# Substitutions in a minibinder against a putative phage head-tail adaptor

The starting design is a 75-residue, three-helix minibinder set against a putative phage head-tail adaptor from Mameliella.

Target: MSGADKWRRRLAFDAPAAPTTRNAFGEDVPDGWTESHVTRGDLIYQAGSEAIAAARYAGRQVLKVKIRTGTGARAIKVGWRMRLLANGTTWDVKEVDAITQRAFVFLVIEGPVS

Starting design: GHHRHRERRRLRELEREPNRLNEEINRGFSEEQREEGYRFISRQLERYRGRLNEEELLRLIIRLLRRVFRRLRAR

Predicted complex (target, then binder):
């Protein structure tokens, strides 16, 4: 394993289950998750966008994630959940870019402030 | 832009309220409750993407945080 790989984070990506439930705010949300892909990836801070600034005022953190492409990575969609396995936090997949660089999938994720 | 100094001062004053509300939410509720509320806010803000200036967005966030606080406390 290369030196760079020891700093990559273990990540699990979960697809939303088909059944929904209604949350405290009257929204339909997934009633469960199915782990679909486990991989290592880089967490990359982003700065300066209106969406990132708005998330911070609402107690959220927005990061970019870089993972190696493959059948599992290309299946990830907006609305999926990412789990950062080291600390158990869950993150919402907000954007997916599987096109810009063929070797990688880039994600925008949003989750709890550290 | 030519009024950016005045706008920035107003925005700094407005930023105090979401900071206070976030502290109250973090202190008063479980992680599961907080995440449910913050996800609700995030989804509401997506509906207004690109439609609000910075002050309007901040005022909307304050309103949503207050709603989250009230709804979670009522449970």
């Amino acid at each position: 394993m290369s030196g760079a790989d020891k700093w990559r984070r273990r990540l699990a990506f979960d697809a939303p289950a088909a059944p929904t439930t209604r949350n405290a705010f009257g929204e339909d949300v997934p009633d469960g998750w199915t782990e679909s892909h486990v991989t290592r990836g880089d967490l990359i801070y982003q700065a300066g966008s209106e969406a990132i600034a708005a998330a911070r005022y609402a107690g959220r953190q927005v990061l970019k994630v870089k993972i190696r492409t493959g059948t599992g990575a290309r299946a990830i969609k907006v609305g999926w959940r990412m789990r950062l396995l080291a600390n158990g936090t869950t993150w919402d997949v907000k954007e997916v870019d599987a096109i810009t660089q063929r070797a990688f999938v880039f994600l925008v994720i949003e989750g709890p402030v550290s | 832009g030519h009024h950016r100094h005045r706008e920035r001062r107003r925005l700094r004053e407005l930023e105090r309220e979401p900071n206070r509300l976030n502290e109250e939410i973090n202190r008063g509720f479980s992680e599961e409750q907080r995440e449910e509320g913050y996800r609700f806010i995030s989804r509401q803000l997506e509906r207004y993407r690109g439609r609000l200036n910075e002050e309007e967005l901040l005022r909307l966030i304050i309103r949503l945080l207050r709603r989250v606080f009230r709804r979670l406390r009522a449970r």

Binder helices 1 and 3 flank the target's Y57, while helices 2 and 3 gather around the target's F25. Helix 2 also meets the target's A58–R60 stretch and its charged strand residues E27, D92, K94 and E110.

All structures and binding effects described here are computed, not measured. Each mutant is built on and compared with the template, the best design so far. Substitutions always refer to the binder.

## N22R/E36A/R39P

N22 hydrogen-bonds to the backbone of target Y57, E36 rests against target N23–F25, and R39 forms a salt bridge with target D92.

Computed binding goes down sharply. R22 leans on target Y57, but A36 only grazes target F25 and the salt bridge is gone. Proline, lacking a backbone NH, may also distort helix 2.

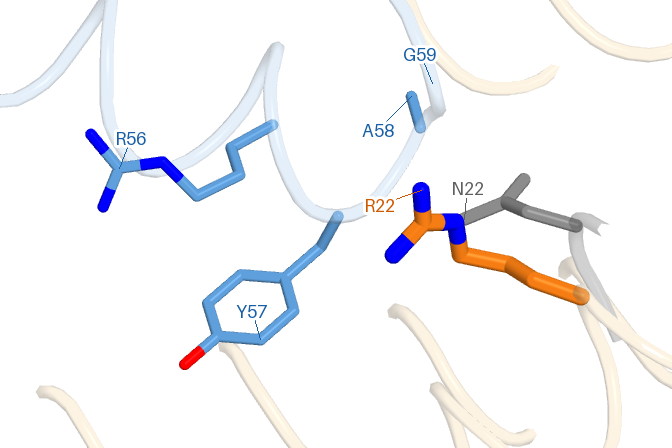
N22R near target R56–G59, with the old side chain gray, the new one orange and target residues blue. The close-ups each come from a single predicted structure, whose polar contacts are dashed; the description keeps to bonds found in a majority of the models.

## E15Q/Y38R

E15 hydrogen-bonds to target Y57, and Y38 lies across target A58, G59 and R60.

The mutant comes out behind in the prediction. Q15 keeps the hydrogen bond, whereas R38 loses target A58 and brings a positive charge beside target R60, a plausible cost.

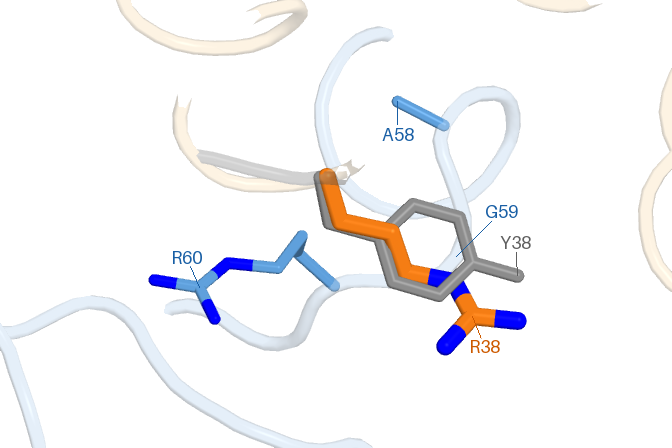
Y38R beside target A58, G59 and R60.

## Y38F/F40Y/R75Y

Y38 covers target A58–R60, F40 touches target F25 and E27, and the terminal R75 meets target A24.

Together these substitutions are predicted to diminish binding greatly. No reliable placement of the binder emerges, so contacts cannot identify the cause.

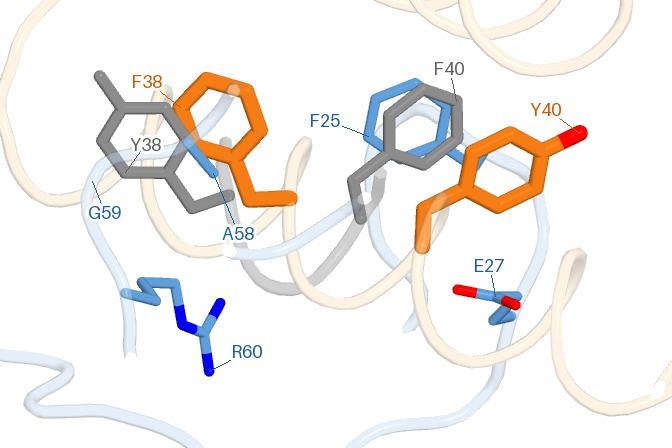
Y38F and F40Y with target F25, E27 and A58–R60.

## N22R/F40Y

In helix 1, N22 bonds to the backbone of target Y57. In helix 2, F40 sits against target F25 and E27.

Computed binding goes up, and this mutant becomes the template. R22 keeps the backbone bond and also lies against target Y57, while Y40 retains both neighbors. Binder contacts from E36 to target A24 and from Y38 to target A58 lapse. Arginine's longer chain may bury more surface, though neither substitution is tested alone.

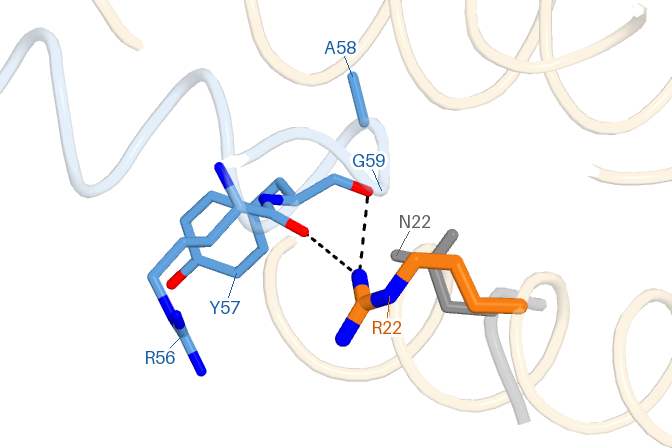
N22R alongside target R56, Y57, A58 and G59.

## E31R/E35D/R49A

E35 pairs with target R60 and touches target P112. Binder E31 and R49 have no steady partner on the target.

The prediction puts this mutant behind. D35 only brushes target R60 and T90, R31 skims target G88 and T89, and A49 stays free. Aspartate may be too short to hold the salt bridge.

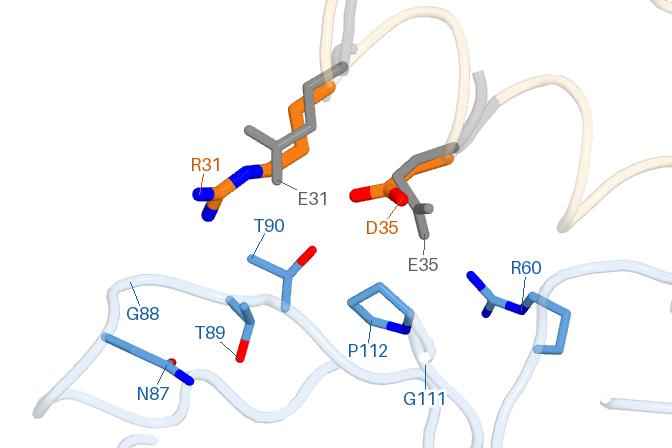
E35D and E31R near target R60, N87–T90 and P112.

## Y38A/R71V

Y38 rests on target G59 and R60, and R71 in helix 3 lies against target F25.

Computed binding goes down. V71 reaches target A24 as well as F25, but A38 keeps only target R60, and binder P18 leaves target Y57. Losing the ring over the target's glycine is the likelier cost.

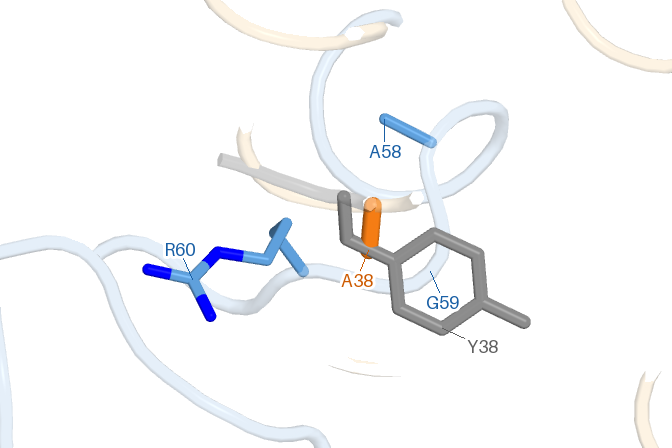
Y38A facing target A58–R60.

## E15H/E36F/I61L

E15 bonds to target Y57, E36 contacts target N23 and F25, and I61 nestles against target Y57 and A58.

This combination comes out far behind in the prediction. Its bound arrangement is uncertain, leaving the loss unexplained.

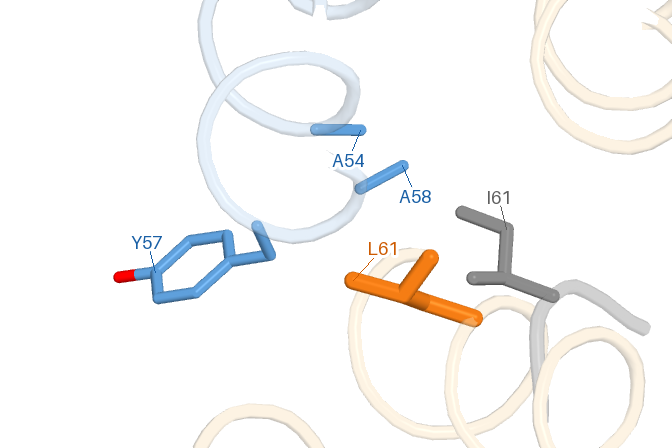
I61L among target A54, Y57 and A58.

## Y38A/S42A

Y38 covers target G59 and R60, and S42, one helical turn along, hydrogen-bonds to target E110.

Computed binding goes down steeply, with no dependable model of the complex. Alanine supplies neither a ring nor a hydroxyl, so two neighboring anchors may vanish together.

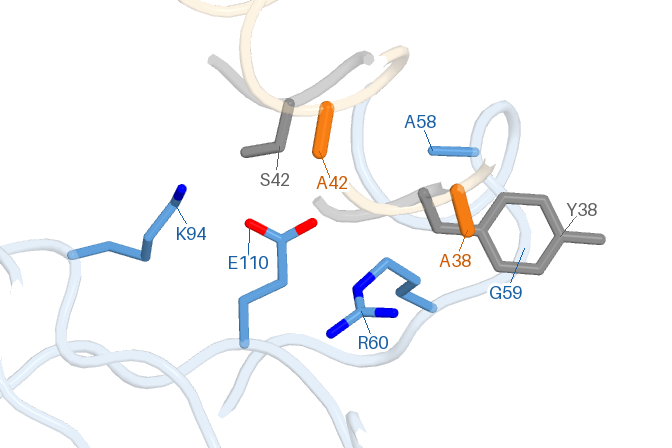
Y38A and S42A with target A58–R60, K94 and E110.

## Y38E/L65S

Y38 lies over target G59 and R60, while L65 in helix 3 just reaches target Y57.

The pair is predicted to diminish binding severely, and the binder finds no clear position. Replacing large, mostly nonpolar side chains with polar ones could weaken both the interface and the helical bundle.

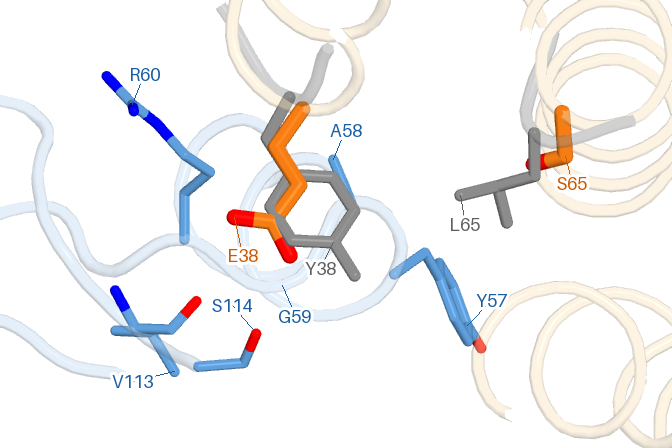
Y38E and L65S near target Y57–R60, V113 and S114.

## R22K/L72K

R22 lies along target Y57 and bonds to its backbone, and L72 presses against target F25.

In the prediction, the mutant falls far behind and yields no trustworthy contacts. Lysine may not reproduce arginine's hydrogen bonding, and its charge may suit the target's F25 patch poorly.

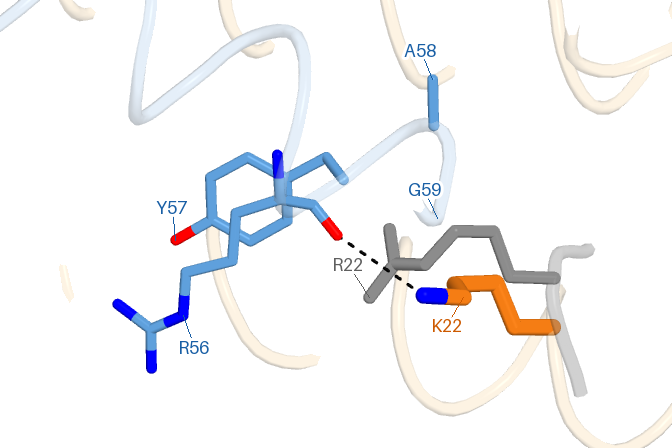
R22K beside target R56–G59.

## E31R/R71V/R75Q

E31 has no lasting target contact, R71 touches target F25, and R75 touches target A24.

These substitutions are predicted to boost binding, and they join N22R/F40Y in the template. V71 meets target A24 and F25, Q75 stays on target A24, and R31 remains free. Binder E36 gains a hydrogen bond to target N23, and Y38 regains target A58. Compact valine plausibly suits the target's nonpolar A24–F25 loop, but the credit cannot be divided.

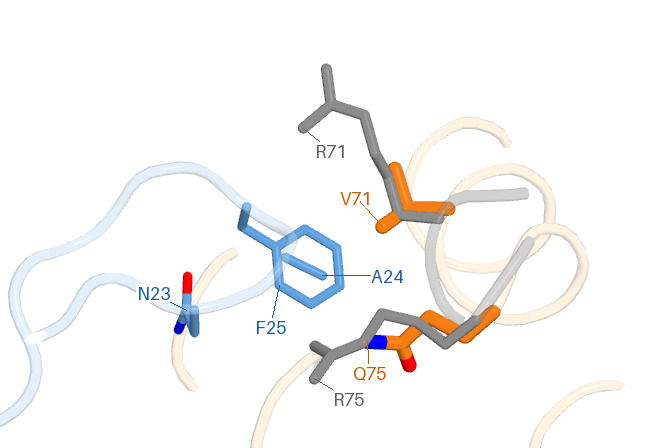
R71V and R75Q by target N23, A24 and F25.

## Y38A/R49A/E54K

In this template Y38 spans target A58–R60, and loop residue R49 forms a salt bridge with target E95. E54 makes no steady target contact.

Computed binding goes down. A38 holds only target R60, and neither A49 nor K54 engages the target. Binder E15 also leaves target Y57, and E46 nears the like-charged target E110. The missing ring is again a likely contributor.

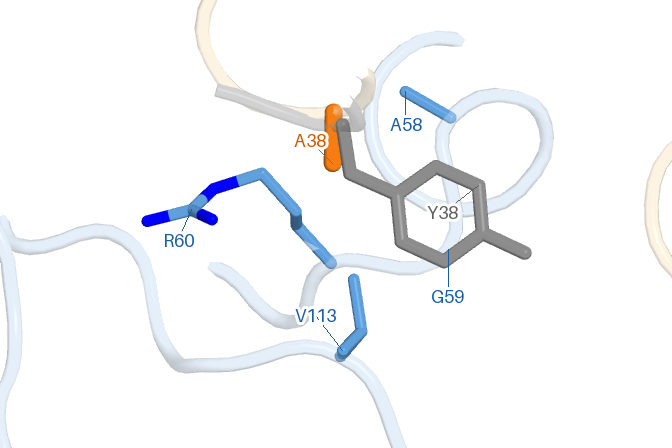
Y38A with target A58–R60 and V113.

## E15L/R31M/L58F

E15 and L58 both touch target Y57, with E15 adding a hydrogen bond. R31 has no regular partner.

The mutant lands far behind in the prediction. L15 and F58 still touch target Y57 and M31 stays free, but the hydrogen bond disappears. So do the links from binder E36 to target N23 and from E46 to target K94, although S42 now bonds to that lysine. Nonpolar bulk seems a poor exchange for these polar contacts.

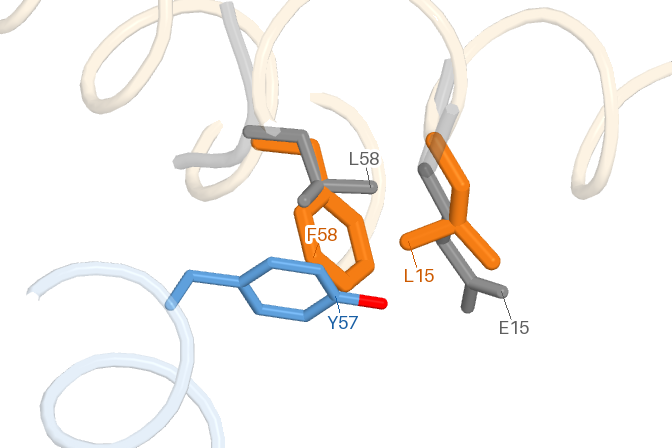
E15L and L58F around target Y57.

## Y38A/S42A on the updated template

Here Y38 contacts target A58, G59 and R60, and S42 still bonds to target E110.

Once more, computed binding goes down sharply. A38 retains only target R60, A42 scarcely reaches target E110, and binder L57 and I61 leave target A54. Other mutants containing Y38A lose less, which suggests that the serine's hydroxyl matters.

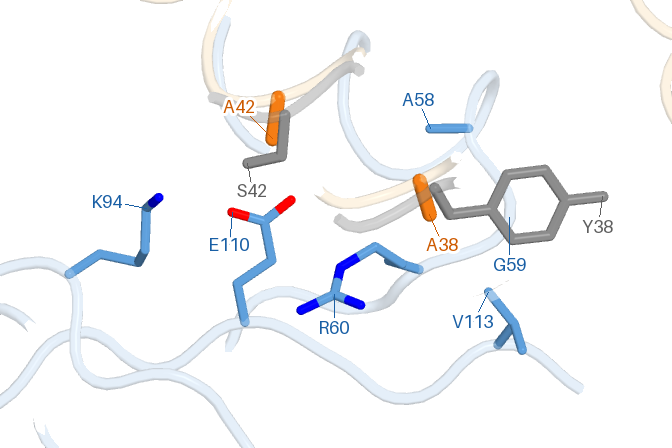
Y38A and S42A near target A58–R60, K94, E110 and V113.

## I41R/R49Y

I41 sits against target A58, and R49 pairs with target E95.

The substitutions are predicted to diminish binding greatly, and no convincing complex forms. One possibility is that a long, charged arginine fits badly against the target's small, nonpolar alanine.

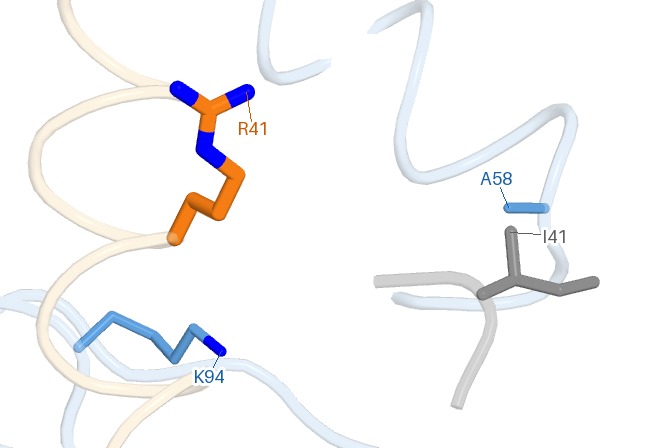
I41R laid onto the template's pose, with target A58 and K94.

## R22Y/I41T/L58N

R22 and L58 contact target Y57, and I41 contacts target A58.

This mutant comes out behind in the prediction. Y22 touches both target residues but lacks the backbone bond, T41 and N58 disengage, and binder E15 shifts from target Y57 to R56. Thinner nonpolar cover on this target helix probably contributes.

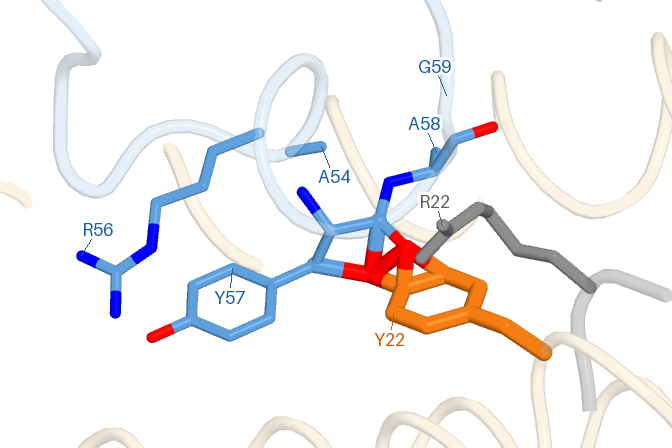
R22Y near target A54 and R56–G59.

## P18I/R49A

P18 in helix 1 touches target Y57, and R49 bridges to target E95.

Computed binding is essentially unchanged, so the template stays. I18 keeps its contact, binder R22 leaves target Y57, and A49 loses the salt bridge. That bridge appears dispensable, unless isoleucine compensates for it.

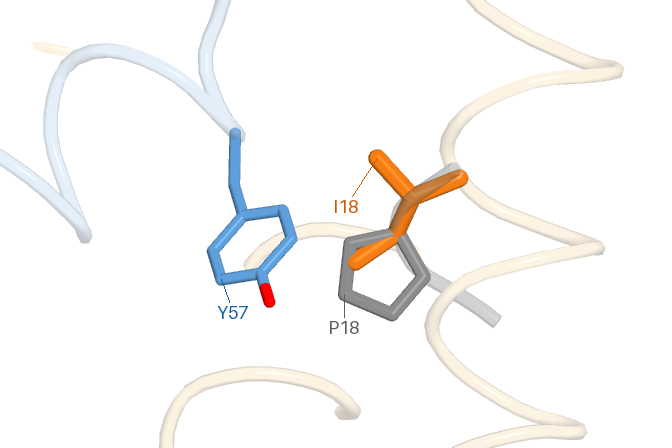
P18I next to target Y57.

## Y38W/R49T/V71P

Y38 lies across target A58–R60, R49 pairs with target E95, and V71 meets target A24 and F25.

The prediction places this mutant far behind, without a well-defined binding mode. Tryptophan may be too bulky, or proline may disrupt the end of helix 3.

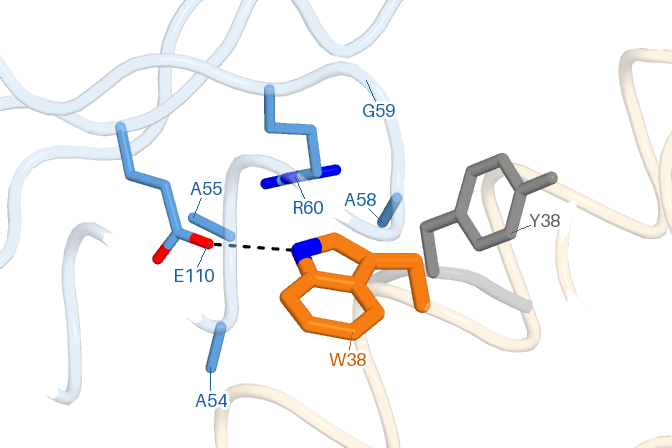
Y38W among target A54, A55, A58–R60 and E110.

## The resulting design

The best design overall carries N22R/E31R/F40Y/R71V/R75Q and comes out ahead of the start in the prediction.

Final design: GHHRHRERRRLRELEREPNRLREEINRGFSREQREEGYRYISRQLERYRGRLNEEELLRLIIRLLRRVFRVLRAQ

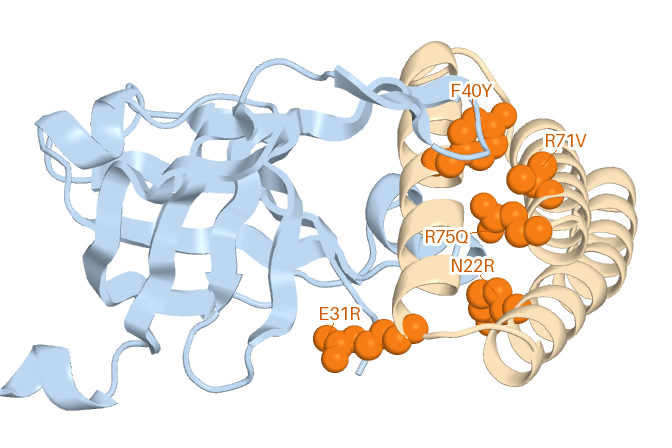
The final complex, with the target pale blue, the binder pale orange and side chains that differ from the start as orange spheres.

## What this target wants from a binder

Because every mutant combines substitutions, preferences at single positions are inferences. The predictions favor enclosing two target aromatics. Around target Y57 and its helix, they favor hydrogen-bonding side chains at binder E15 and R22, supported by aliphatic I41, L58 and I61. Around target F25, they favor binder Y40 and nonpolar V68, V71 and L72, with E36 bonding to target N23.

Along binder helix 2, the favored set is tyrosine at 38 over target A58–R60, serine at 42 for target E110, glutamate at 35 for target R60 and arginine at 39 for target D92. The salt bridge from binder R49 seems less important.

The predictions disfavor mutants that replace binder Y38, shorten E35 or remove the S42 hydroxyl. They also argue against putting charged or polar side chains at the nonpolar contacts, or proline into helices 2 and 3.